Design review of a nanobody against an ACT domain-containing protein

The target is an ACT domain-containing protein from Anaerococcus murdochii: MDKNPIVGMSDVGEFTSFKITEYLMNRKVGYIKNVLDIFQYMHIPVEHIPTSIDSISILVRSEYLEDSSKKSSIVNAINNSFDLDELVVRDFLKSIAIVGEGLKDQMTTALYIISDVLNQNQIKIEYIIQGASNNSLFILINKKDEKLCLKSLYKAIYEDKVLDK

The starting nanobody, numbered sequentially along its chain: QVQLQESGGGLVQPGGSLRLSCAASGSNFRLVISGWYRQVPGKERELVATIFEDDSTEFADSARGRFTISRGNAKNTVYLQMNNLKPEDTAVYYCWSFIPSGEYRITWGQGTQVTVSS

All structures and binding effects here are computed predictions, not experimental findings.

The first mutant carries S56R, at a CDR2 serine with no stable target contact. The binder shows a predicted gain in affinity, and the edit enters the working design. R56 only grazes target S69 and S73, so its longer reach may help, though such light contact explains little.

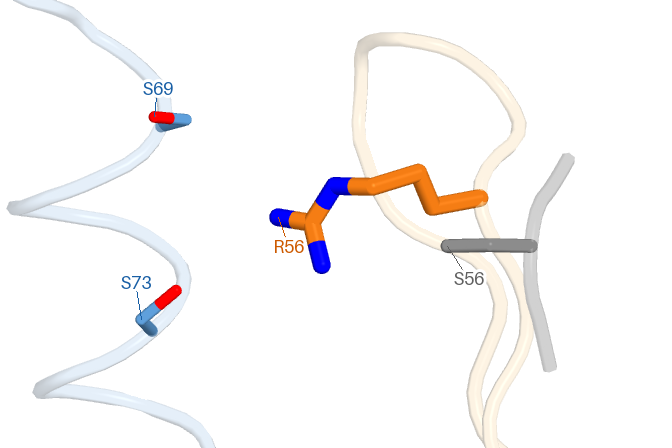
S56R near target S69 and S73, with the old side chain gray, the new one orange and target residues blue. The close-ups each come from a single predicted structure, whose polar contacts are dashed; some don't hold up in repeat predictions, and the text doesn't count them.

F98L changes a CDR3 ring that rests on target V75 and V89. The predicted outcome is a large loss of engagement. No reliable pose emerges, and in these surroundings leucine may leave the space between the two valines underfilled.

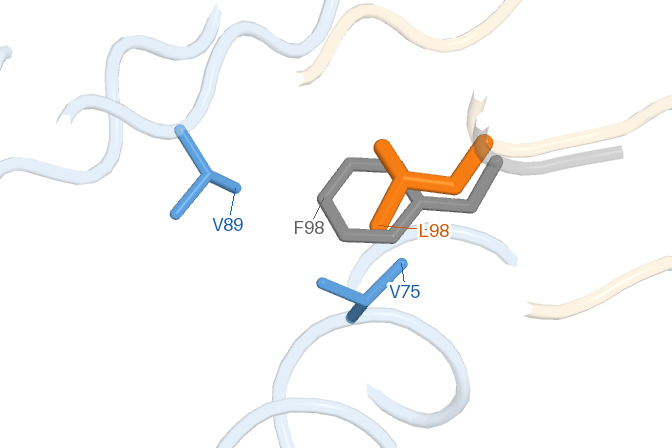
F98L with target V75 and V89.

E103Y replaces a CDR3 glutamate that lies against target V88 and forms a salt bridge with target R90. It renders the binder far less potent in the prediction, with no dependable placement. Tyrosine cannot supply the negative charge, which probably matters beside that arginine.

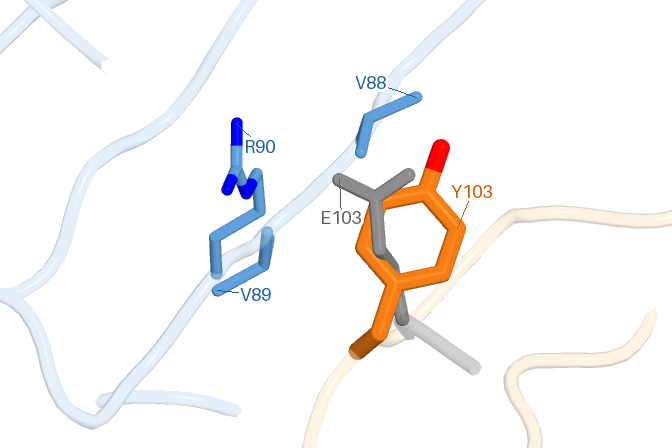
E103Y with target V88, V89 and R90.

Y104D alters a CDR3 residue that packs against target V89 and shares a backbone hydrogen bond with it. The edit is predicted to be detrimental to binding. The binder adopts another pose, where D104 hydrogen-bonds to target S133 and S136. A small, charged side chain likely suits the greasy V89 surface poorly.

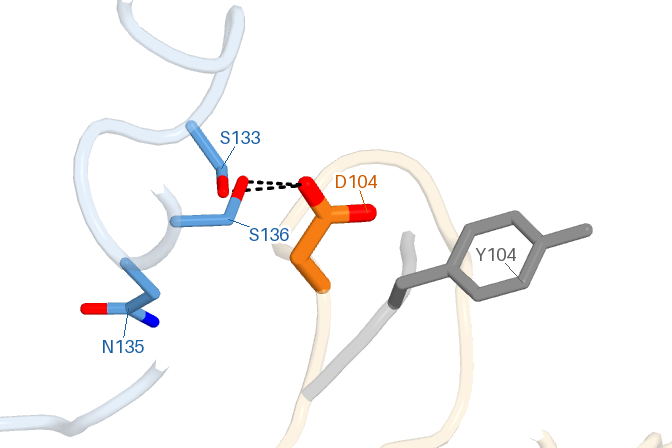
Y104D with target S133, N135 and S136, the working design overlaid on the mutant's pose.

The next mutant combines I33L, D55G and P100Y. In CDR1, I33 rests on target S72, while D55 in CDR2 and P100 in CDR3 have no lasting contact. Modelled affinity rises, and all three edits join the working design. L33 reaches both S72 and N76 on the target helix, while G55 and Y100 stay clear. Binder F98 gains target K71, and binder T50 and F52 lose their packing on N76. Leucine may fit the helix better, but no edit can be credited alone.

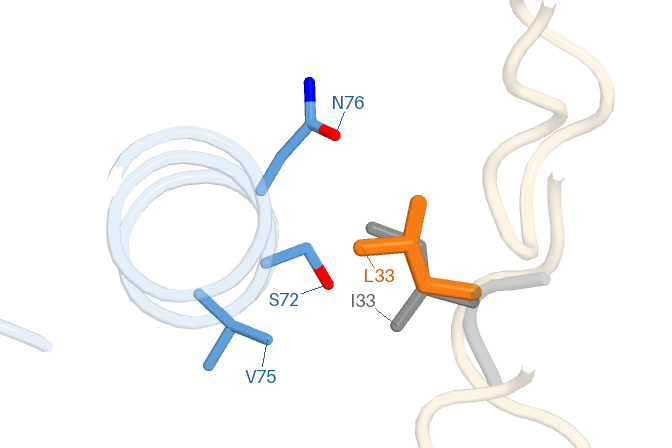
I33L with target S72, V75 and N76.

L33V, R105T and I106P come together. Binder L33 lies on target S72 and N76. In CDR3, R105 forms a salt bridge with target E86 and rests on V88, while I106 packs against target V75, N79 and L87 and bonds to the L87 backbone. Predicted engagement falls sharply, and no pose is trustworthy. Threonine forfeits the charge pair and proline has no backbone NH for strand pairing, so either could be responsible.

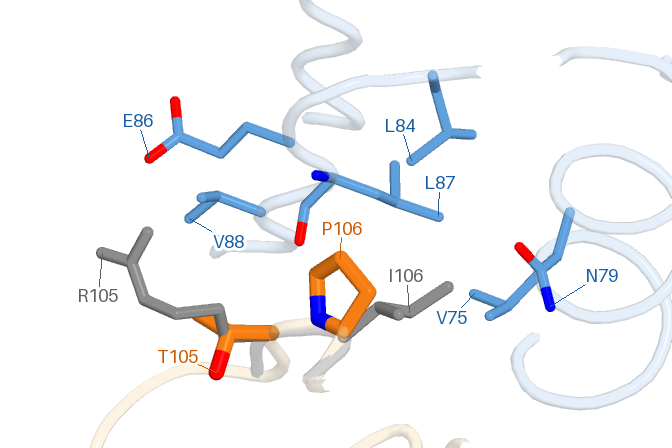
I106P and R105T overlaid on the working design's pose, with target V75, N79, L84, E86, L87 and V88.

F98L is now paired with Y104V. Both original rings touch target K71 and V89, and F98 also covers V75. The pair leaves the binder much less potent in the model, without a settled pose. Shrinking both rings probably strips too much nonpolar cover from this patch.

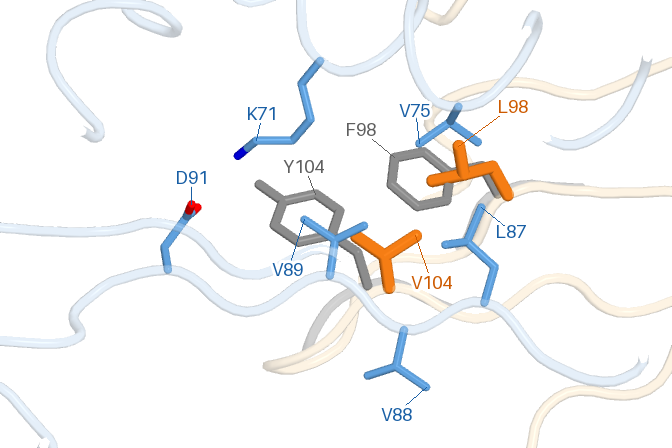
Y104V and F98L overlaid on the working design's pose, with target K71, V75, L87, V88, V89 and D91.

Y104F and R105K edit the tyrosine on target K71 and V89 and the arginine paired with target E86. Together they are predicted to be highly detrimental, and the binder cannot be placed reliably. Ring and charge both survive, so the tyrosine hydroxyl or arginine's broader hydrogen-bonding group may matter.

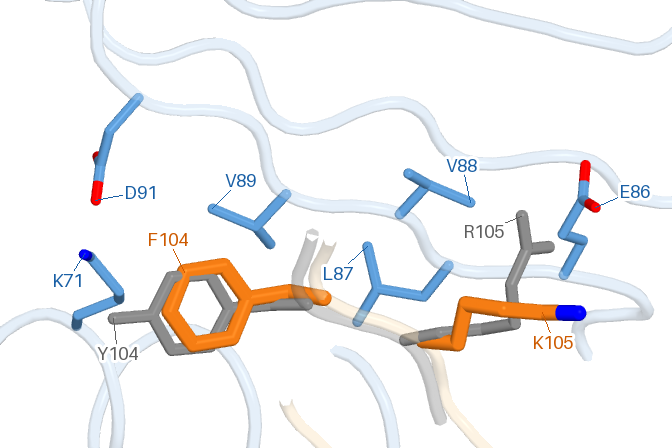
Y104F and R105K overlaid on the working design's pose, with target K71, E86, L87, V88, V89 and D91.

T50N, Y104K and R105L change those same two residues and a CDR2 threonine that brushes target N76. The binder shows a steep drop in computed affinity and no credible pose. Plausibly, lysine is unwelcome beside target K71, and leucine leaves target E86 without its partner.

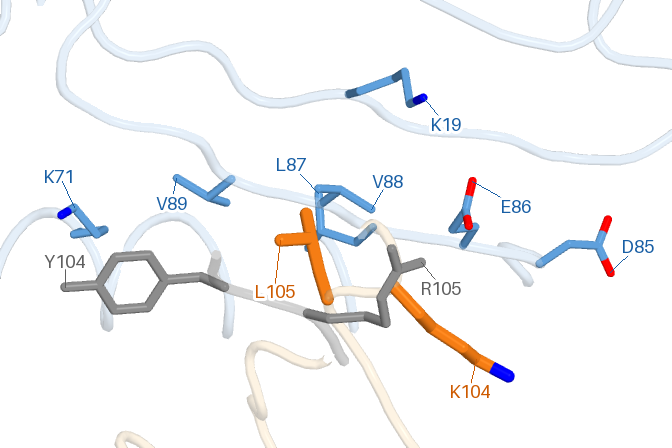
R105L and Y104K overlaid on the working design's pose, with target K19, K71, E86 and neighbors.

W96N and Y104I replace a CDR3 tryptophan resting on target N79 and the tyrosine over target K71 and V89. The modelled outcome is a heavy loss of engagement, with the pose uncertain. Two broad aromatic faces go at once, and the smaller replacements probably cannot cover the same area.

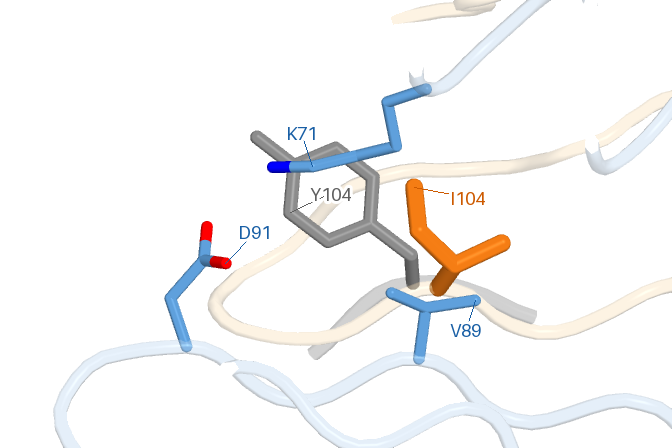
Y104I overlaid on the working design's pose, with target K71, V89 and D91.

V32P, L33I and F98W alter a CDR1 valine that skims target S72, the leucine on target S72 and N76, and the ring on target K71, V75 and V89. They render the binder far less potent by prediction, and no pose is convincing. The starting design accommodates I33, so suspicion falls more on proline constraining CDR1 or tryptophan crowding the interface.

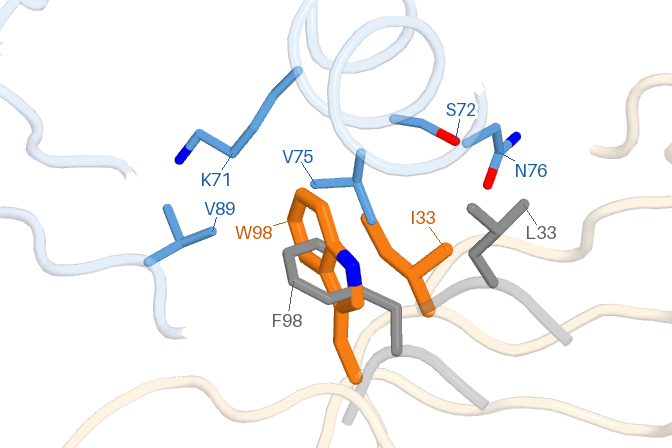
F98W and L33I with target K71, S72, V75, N76 and V89.

W96Q and F98H edit the rings lying on target N79 and on target K71, V75 and V89, respectively. The combination is predicted to be severely detrimental and yields no firm pose. Both replacements are more polar, which likely weakens the hydrophobic packing against the helix.

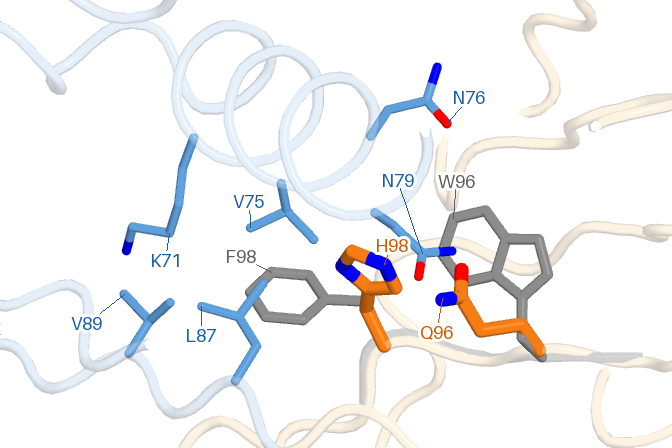
F98H and W96Q overlaid on the working design's pose, with target K71, V75, N76, N79, L87 and V89.

R56K, W96Y and Y104F change the light contact with target S69 and S73, the packing on target N79, and the ring over target K71 and V89. Expected affinity falls far below the working design's, with no reliable placement. Y104F now features in two large losses, hinting at a role for the hydroxyl, but it is never tested alone.

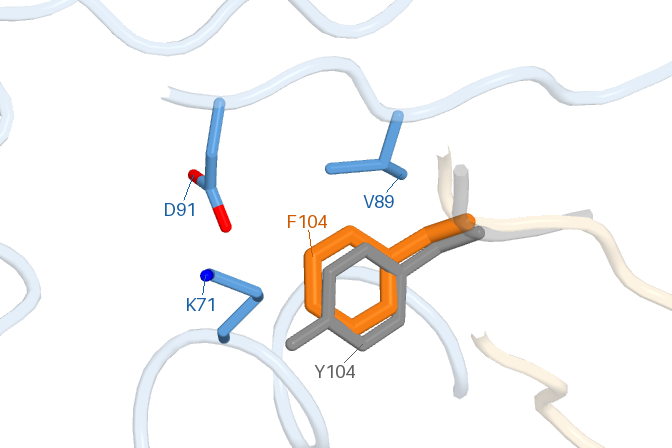
Y104F with target K71, V89 and D91.

In the mutant with V32L, F52L and I106V, the original V32 skims target S72, F52 in CDR2 rests on it, and I106 spans target V75, N79 and L87. The predicted result is a large loss of engagement. L32 still only skims S72, L52 loses steady contact, and V106 keeps just its packing and backbone bond with L87. Binder F98 and W108 pick up target S72 and E86, respectively, apparently too little to offset the thinner cover on the helix.

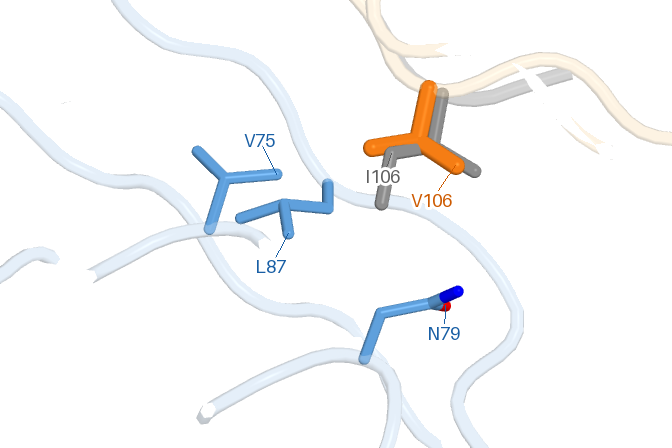
I106V with target V75, N79 and L87.

F52V and E58Y replace the ring on target S72 and a CDR2 glutamate hydrogen-bonded to target N76. They make the binder much less potent in the model. It shifts to another pose, with V52 grazing target S10 and D11 and Y58 against target Y154. Losing both contacts probably loosens CDR2's hold on the helix.

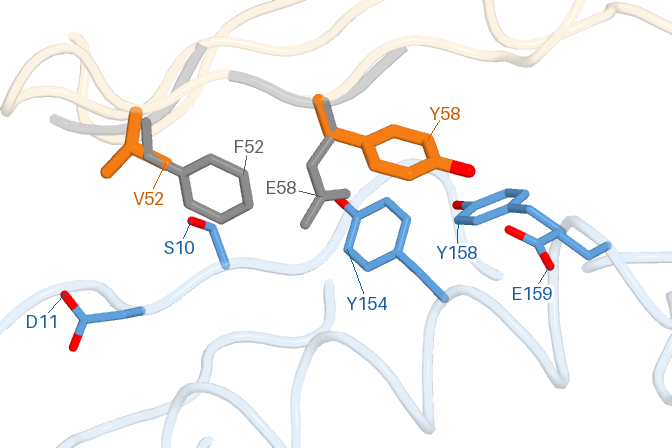
F52V and E58Y with target S10, D11, Y154, Y158 and E159, the working design overlaid on the mutant's pose.

F98L is next combined with I106L. Binder F98 covers target K71, V75 and V89, and I106 covers V75, N79 and L87. The pair is predicted to be beneficial and enters the working design. L98 touches only V75, while L106 keeps N79, L87 and the backbone bond. Binder L33 gains V75, and framework L47 gains N79. Since F98L alone fares badly, the leucines may repack well together, although the intervening I33L, D55G and P100Y edits could also contribute.

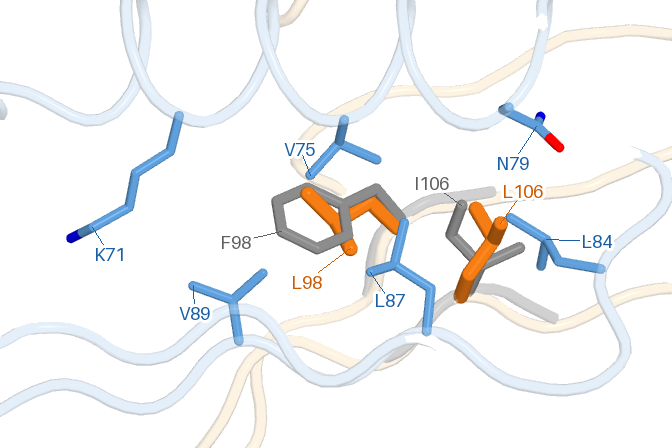
I106L and F98L with target K71, V75, N79, L84, L87 and V89.

L98I changes the branching of the leucine on target V75. The binder shows a large predicted loss in affinity. I98 still touches V75, but binder L33 no longer does, and framework R45 loses its salt bridge to target D83. Branching closer to the backbone may shift how the whole binder sits.

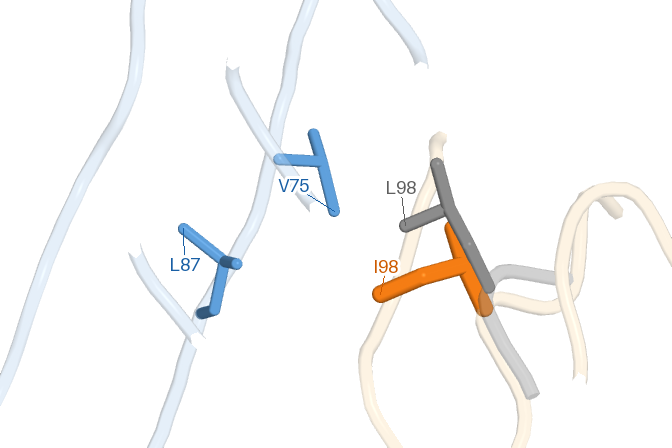
L98I with target V75 and L87.

The best design carries I33L, D55G, S56R, F98L, P100Y and I106L, and is predicted to bind far better than the start, with a confidently modelled interface: QVQLQESGGGLVQPGGSLRLSCAASGSNFRLVLSGWYRQVPGKERELVATIFEDGRTEFADSARGRFTISRGNAKNTVYLQMNNLKPEDTAVYYCWSLIYSGEYRLTWGQGTQVTVSS

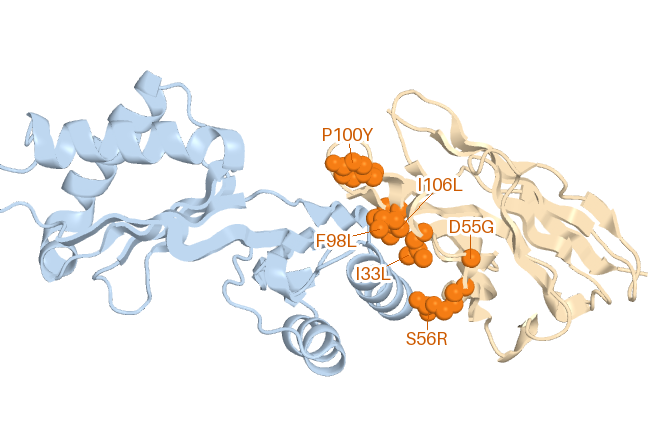
The final complex, target pale blue and binder pale orange, with side chains that differ from the start as orange spheres.

The predictions favor a binder that pairs with the target's strand while covering the adjacent helix. Along the strand, binder positions 104 and 106 make backbone hydrogen bonds to target V89 and L87. Acidic E103 meets target R90, basic R105 meets target E86, and Y104 covers target K71 and V89. Every mutant altering 103, 104 or 105 scores as a predicted loss, though only E103Y and Y104D are tested alone.

On the helix, the models favor closely fitted nonpolar side chains: leucines at binder 33, 98 and 106 across target S72, V75, N76 and N79, with F52 and W96 retained. Binder T50 and E58 hydrogen-bond to target N76, and R56 is preferred to serine. The unedited framework contributes too, with R45 bonding to target N79, F82 and D83, L47 on target N79 and N80, and W108 on target L84 and D85.

The predictions argue against removing the charge pairs, replacing Y104, shrinking F52, or putting proline in the pairing strand, although much of that evidence comes from combined edits. At position 98 they disfavor isoleucine and the mutants with tryptophan or histidine, and they support leucine only in the company of L106 and the other retained edits.